# Designing a nanobody against a Microbacterium PIN domain nuclease

The target was the PIN domain nuclease of a Microbacterium toxin-antitoxin system.

Target sequence: MTSFLLDTHVWLWMLDDNPRLRGRIRAIVQDESSDLHLSAASLWEISIKMHQGRLRLAGSTEEHLRDRLRVTRVSAVPIDASDAFAAGALPHHHADPFDRMIVTHARALKVPLLTADPRLAAYDVETVMD

Starting nanobody, numbered sequentially along the chain: EVQLVESGGGLVQPGGSLRLSCVGSGRFSGYTLAGWYRQAPGQEPEFLARIVLSRYTEYADSVKGRFTISRDLAKSTVYLQMDYLKPEDTAVYYCNAIRLLYGDEAWGQGTQVTVSS

This is the structural model for those sequences.
């Protein structure tokens, strides 16, 4: 069993079998032996988009997202104070605070990050793309 | 919208097997969760099985070991293999699918399965 952290878009692509989900990333998320994690920062980012009307979802945001984590068997990674300090200390390769927290969680868990954003490869984290 | 059509039901003797198919038309590829339910007259619908992507399956205890759900994404089809059928498996069998990203749910109209000698 190998553990991975999903970035926000990879999990969303997983939820609708998006054609952008391909190559190594697709193989990993479809492998039943993969242990998949999602940062609470991703849930926060998605919640913002839902409340802005950018994503149209049934039911309450929390109920919806908790159910989707359950049925996809993706584990949420909480944000604690140590994570906040570590995210703040990252080099400024990428300004997006959600991506910085996602990188922080991948580093803390010592797992590869599944992402389509090549800028995240600049951090000291193993990235899996494509 | 997607439309789901079940087939493969019919009359079968106890101990026999049937394979149900559920074919999705339209934009079925985005319906990443698919499942099977059944309903006998006067009963509440009963969850049987579900499949998410190619990742994992879940089964109701009542059918575990006898029923197998599978999916062919290229053919937009979900299957339910039913083995060692019993008279209590007699019901109308429905497939459903959920577009997990958006929460849209679609149901088929059902196929009758009758298990009797």
């Amino acid at each position: 069993m190998t553990s991975f952290l999903l970035d926000t878009h990879v999990w969303l692509w997983m939820l609708d079998d998006n054609p952008r989900l391909r190559g190594r990333i697709r193989a990993i998320v479809q492998d039943e032996s993969s242990d998949l994690h999602l940062s609470a920062a991703s849930l926060w980012e998605i919640s913002i988009k839902m409340h802005q009307g950018r994503l149209r979802l049934a039911g309450s945001t929390e109920e919806h997202l908790r159910d989707r984590l359950r049925v996809t068997r993706v584990s949420a990674v909480p944000i604690d104070a140590s994570d906040a300090f570590a995210a703040g200390a990252l080099p400024h390769h990428h300004a997006d605070p959600f991506d910085r927290m996602i990188v922080t969680h991948a580093r803390a868990l010592k797992v590869p990050l599944l992402t389509a954003d090549p800028r995240l490869a600049a951090y000291d984290v193993e990235t899996v793309m494509d | 919208e997607v439309q789901l059509v079940e087939s493969g039901g019919g009359l079968v003797q106890p101990g026999g097997s049937l394979r149900l198919s559920c074919v999705g038309s339209g934009r079925f590829s985005g319906y990443t969760l698919a499942g099977w339910y059944r309903q006998a007259p006067g009963q509440e619908p009963e969850f049987l099985a579900r499949i998410v992507l190619s990742r994992y399956t879940e089964y109701a205890d009542s059918v575990k070991g006898r029923f197998t759900i599978s999916r062919d994404l290229a053919k937009s089809t979900v299957y339910l293999q039913m083995d060692y059928l019993k008279p209590e498996d007699t019901a109308v069998y429905y497939c459903n699918a959920i577009r997990l990203l958006y929460g849209d749910e679609a149901w088929g109209q059902g196929t009758q399965v009758t298990v009797s000698s």

All structures and effects on binding described here were computed rather than measured.

## Positions across the three binding loops

The first variant carried R55I in the binder's CDR2, and its predicted effect was neutral. The starting design could not be placed reliably on the target, whereas the variant rested I55 against target Q30 and E32. Trading a positive charge for this hydrophobic contact brought no clear advantage, so the starting design remained the parent, the design on which each new variant was built and against which it was judged.

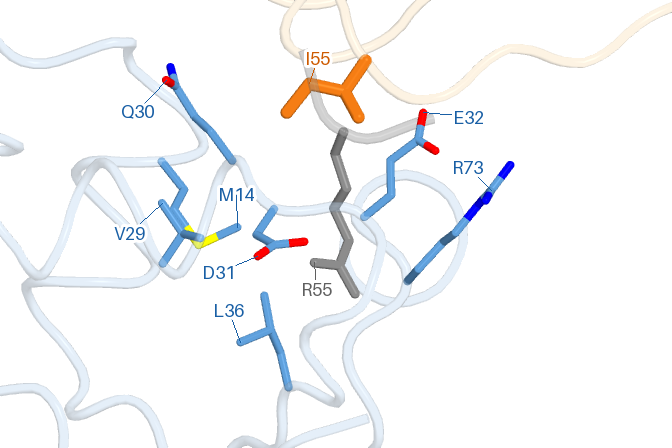
R55I is shown near target Q30, D31 and E32, with the old side chain in gray, the new one in orange and target residues in blue. Only one of the repeated predictions is pictured each time, with dashes for its possible hydrogen bonds; some don't hold up in repeat predictions, and the text doesn't count them.

In CDR3, L100F/Y102R was disfavored by the calculation. It enlarged one hydrophobic side chain and exchanged an aromatic ring for a positive charge. Neither parent nor variant had a dependable pose, and the effects of the two substitutions could not be separated.

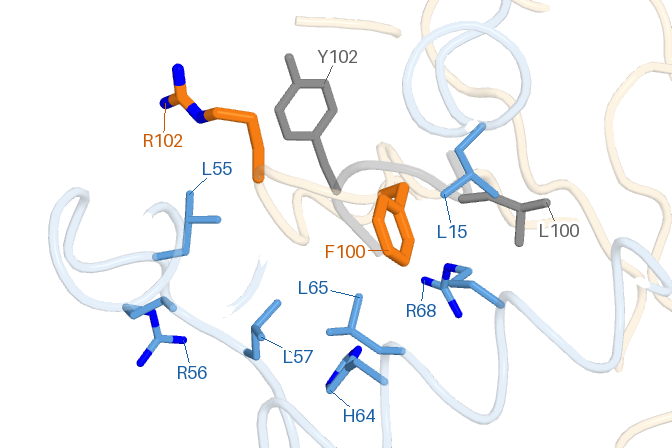
L100F/Y102R is shown with target L15, L57, L65 and R68.

L100F alone also had a negative predicted effect. Replacing leucine with a bulkier ring was therefore harmful without Y102R, although the placement was too uncertain to show why.

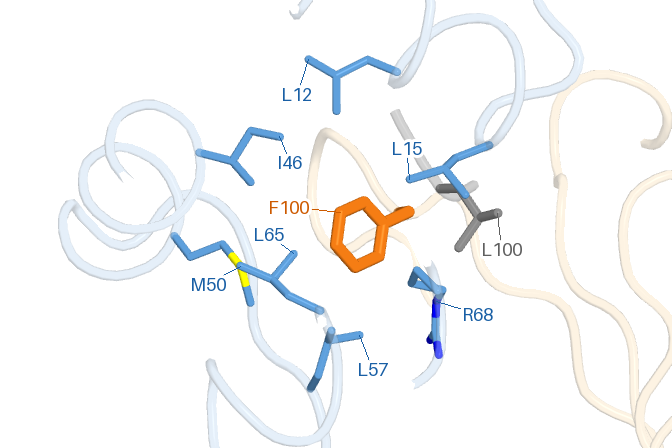
L100F is shown near target L12, L15 and R68, with the parent laid onto the variant's pose.

Aspartate at the same position, L100D, was disfavored. No reliable contacts were available, but a carboxylate is costly to remove from water and may have been a poor replacement for a nonpolar group.

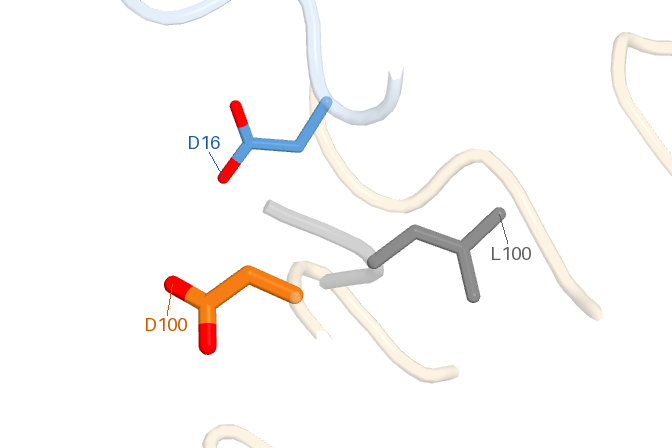
L100D is shown beside target D16, with the parent superimposed on the variant's pose.

For L100N, the predicted effect was again negative, and the pose stayed unresolved. Since aromatic, acidic and neutral polar replacements all fared worse, the position probably suited both the shape and the hydrophobicity of leucine.

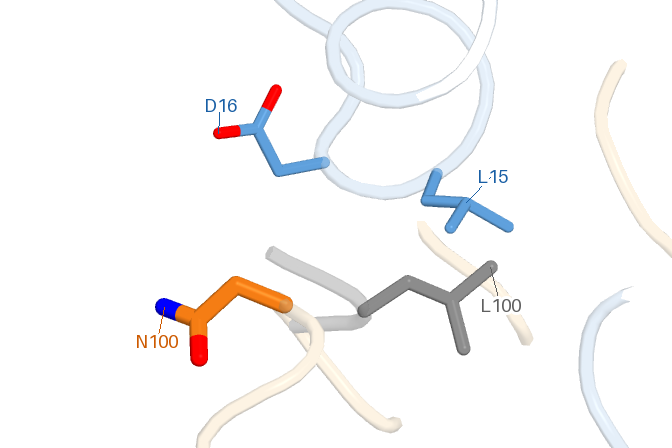
L100N is shown near target L15 and D16, with the parent laid onto the variant's pose.

In CDR1, S29H made no appreciable difference to the prediction. The binder found no settled position with either the small hydroxyl or the larger imidazole, and serine was retained.

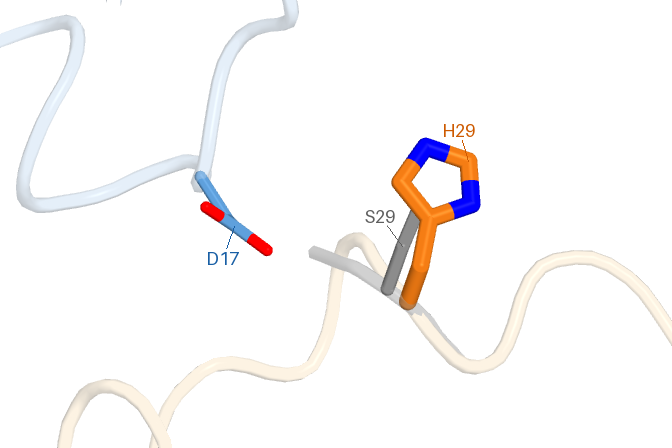
S29H is shown beside target D17.

The calculation disfavored S29Y/L101F, which put aromatic rings into CDR1 and CDR3. Without a trustworthy pose, the loss could not be traced to either ring.

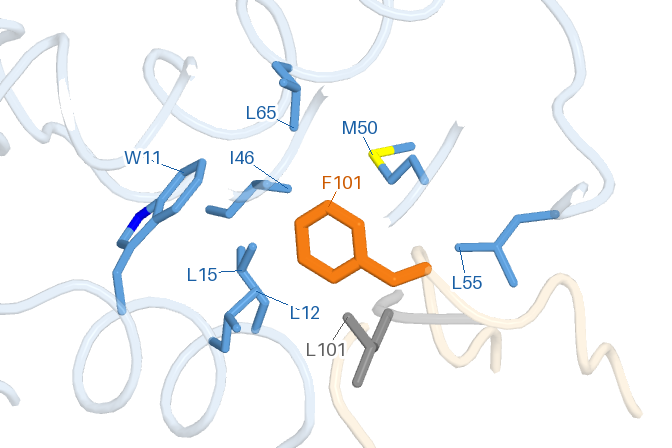
L101F is shown near target W11, L12 and L15, with the parent overlaid on the variant's pose.

V52D, in CDR2, had a negative predicted effect. Like L100D, it put a charge in place of an aliphatic side chain, and here too there were no dependable contacts to explain the result.

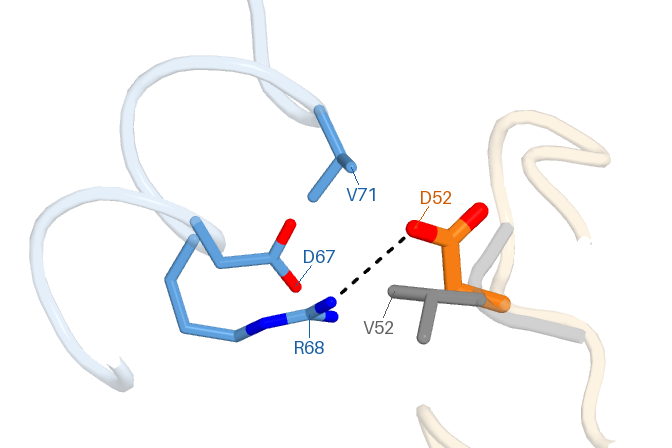
V52D is shown near target D67, R68 and V71, with the parent laid onto the variant's pose.

The CDR3 substitution I98F was favored by the calculation. Unlike its parent, the variant adopted a defined pose, yet F98 only grazed target R68. So slight a contact did not explain the gain; the ring may instead have influenced the conformation of the loop. This variant became the parent.

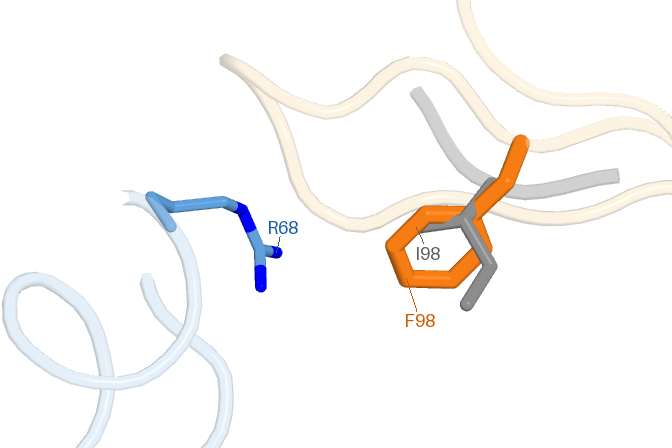
I98F is shown beside target R68.

## Around target M14, D16 and T72

Y31F/L53V altered CDR1 and CDR2 together, and the predicted effect was positive. Binder Y31 had made no persistent contact, and F31 only brushed target D17. Binder L53 had rested against target M14 and T72, whereas the shorter V53 made only glancing contact with them and with target Q30.

Nearby, binder S54 now packed against target Q30, and binder R55 gained a hydrogen bond to the backbone of target T72. A smaller residue at position 53 may have let CDR2 sit closer, but neither substitution was tested alone. Both were carried forward.

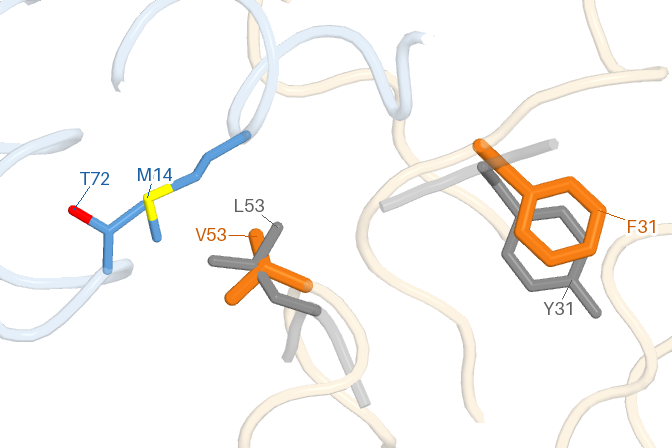
Y31F/L53V is shown with target M14 and T72.

The calculation favored R99N in CDR3. The arginine had lacked a steady partner on the target, while the asparagine formed a hydrogen bond to target D16. Binder R27 also gained a salt bridge to that aspartate, although binder R71 lost one to target D17. A short amide apparently fitted this acidic loop better than a long cation, suggesting that geometry mattered more than charge alone. N99 was kept in the parent.

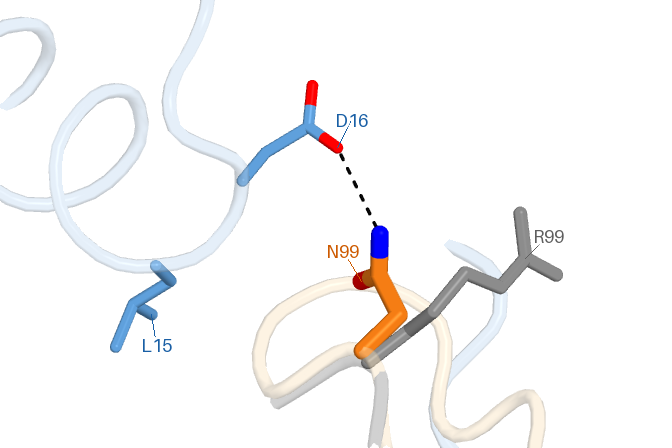
R99N is shown with target L15 and D16.

The CDR1 pair G30R/T32S was neutral in the calculation. Binder G30 had only skimmed target L15 and D16, whereas R30 formed a salt bridge with target D16 and lay against target P19. Binder S32 preserved the threonine's packing and backbone hydrogen bond with target L15, but not its packing against target D16 and D17.

Elsewhere, binder V53 settled against target M14, binder R71 regained its bridge to target D17, and binder N99 bonded to the backbone of target D16. Binder R27, however, lost its salt bridge. Gains and losses seemed to cancel, and the parent was unchanged.

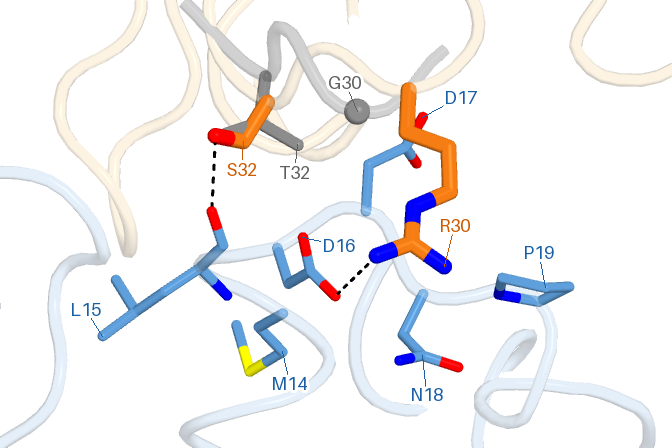
G30R/T32S is shown along target residues M14 to P19.

## The CDR2 contacts near target E32 and V71

Y56E was strongly disfavored. In the parent, binder Y56 lay against target E32, V71 and R73 and formed a hydrogen bond to the backbone of target V71. With glutamate, no reliable pose remained. The substitution removed a broad packing surface and probably brought a negative charge too near target E32.

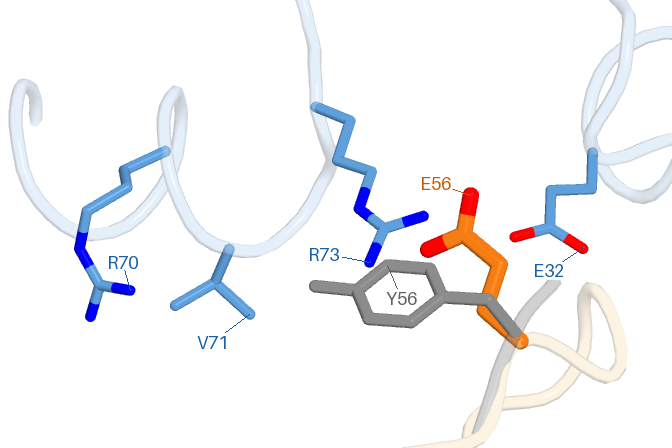
Y56E is shown near target E32, V71 and R73, with the variant laid onto the parent's pose.

The predicted effect of G30M/R55E, spanning CDR1 and CDR2, was strongly negative. Binder G30 had made only marginal contacts, but binder R55 had formed hydrogen bonds to the backbone of target V29, D31, S34 and T72 while packing against target Q30, E32 and L36. The variant could no longer be placed with confidence.

Glutamate cannot donate hydrogen bonds to backbone carbonyls as arginine does, and the acidic target D31 and E32 could have repelled it. However, G30M may also have contributed. R55I had been neutral, though in a design that had no defined pose to lose.

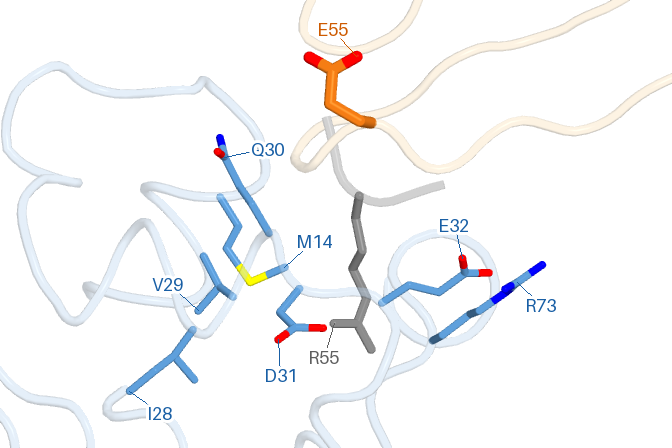
R55E is shown near target V29, Q30, D31 and E32, with the variant overlaid on the parent's pose.

## Positions facing target D16 and Q30

On its own, G30R was disfavored by the calculation. In place of glycine's light contact, the arginine made a salt bridge and a backbone hydrogen bond with target D16, and binder L101 gained contacts with target L57 and A58. Against this, binder R27 lost its bridge to target D16, and binder Y56 lost its packing against target V71.

The new arginine appeared to displace R27 from a partner it already held. Comparison with the neutral G30R/T32S suggested that T32S had offset the cost.

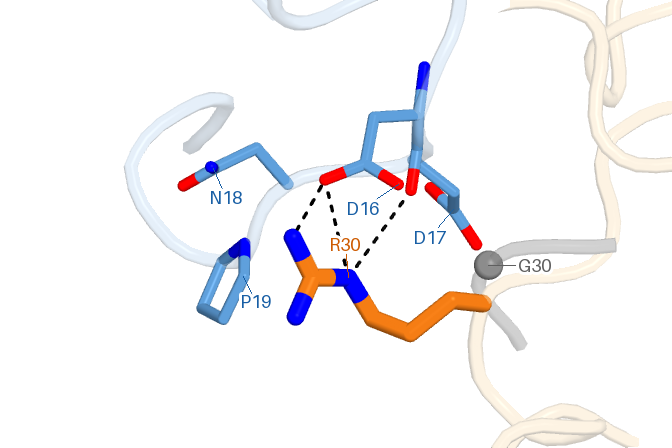
G30R is shown with target D16, D17, N18 and P19.

Removing a CDR2 side chain with S54G had a negative predicted effect. Serine had packed against target Q30, which glycine scarcely reached. Binder V53 gained packing against target T72, but binder R71 came close to the like charge of target R26. Lost packing, repulsion and a more flexible loop were all plausible causes.

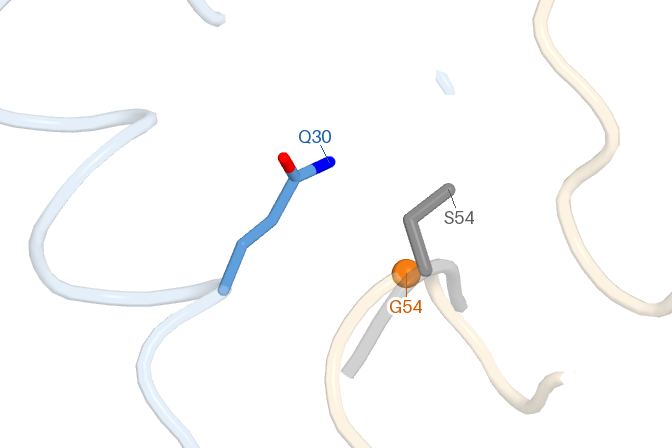
S54G is shown beside target Q30.

The calculation strongly disfavored N99Y in CDR3. The hydrogen bond to target D16 disappeared, and the tyrosine found no lasting contact. Binder T32 also lost its packing and backbone hydrogen bond with target L15. Both tyrosine and arginine were thus inferior to asparagine, consistent with a site that needed a compact polar group.

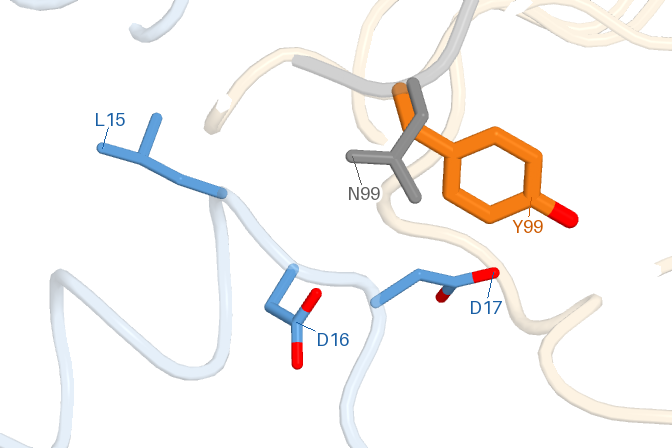
N99Y is shown with target L15, D16 and D17.

For S29G/G30R in CDR1, the predicted effect was negative. Binder S29 had brushed target D16 and D17, and G29 brushed only the latter. Binder R30 made a salt bridge and a backbone hydrogen bond with target D16 and lay against target P19. As in every variant containing R30, binder R27 lost its salt bridge, which supported the idea of competition, although the effect of S29G was not isolated.

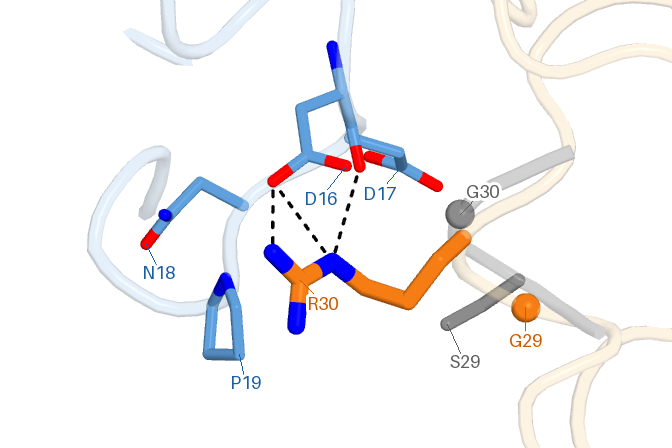
S29G/G30R is shown along target residues D16 to P19.

## The interface as a whole

The best design was Y31F/L53V/I98F/R99N. The calculation strongly favored it over the starting nanobody, and its interface was predicted with moderate confidence.

Final sequence: EVQLVESGGGLVQPGGSLRLSCVGSGRFSGFTLAGWYRQAPGQEPEFLARIVVSRYTEYADSVKGRFTISRDLAKSTVYLQMDYLKPEDTAVYYCNAFNLLYGDEAWGQGTQVTVSS

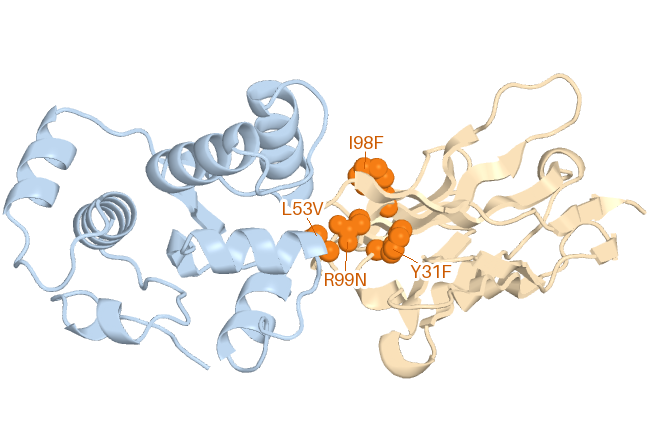
The final complex is shown with the target in pale blue, the binder in pale orange and the side chains of Y31F/L53V/I98F/R99N as orange spheres.

The predictions favored a binder that engaged two patches of the target. At target L15, D16 and D17, they favored a salt bridge from binder R27, a compact hydrogen-bonding residue at position 99 and a small hydroxyl-bearing residue at position 32. Binder L100 and L101 packed against target L15 and bonded to it backbone to backbone, while binder Y102 lay against target D16. Position 100 also reached target R68 and V71, and leucine was preferred there, though the alternatives were tested only in the starting design.

At target V29 to L36 and V71 to R73, CDR2 carried the modelled interface. The favored arrangement had a hydrophobic V52, a small side chain at S54, an arginine at position 55 bonding to the target backbone, and an aromatic Y56. F98 and the F31/V53 pair were also favored, despite making little direct contact.

The predictions argued against acidic residues at binder positions 52, 56, 100 and probably 55, bulky residues at 99, glycine at 54, and an arginine at 30 that could compete with binder R27 for target D16.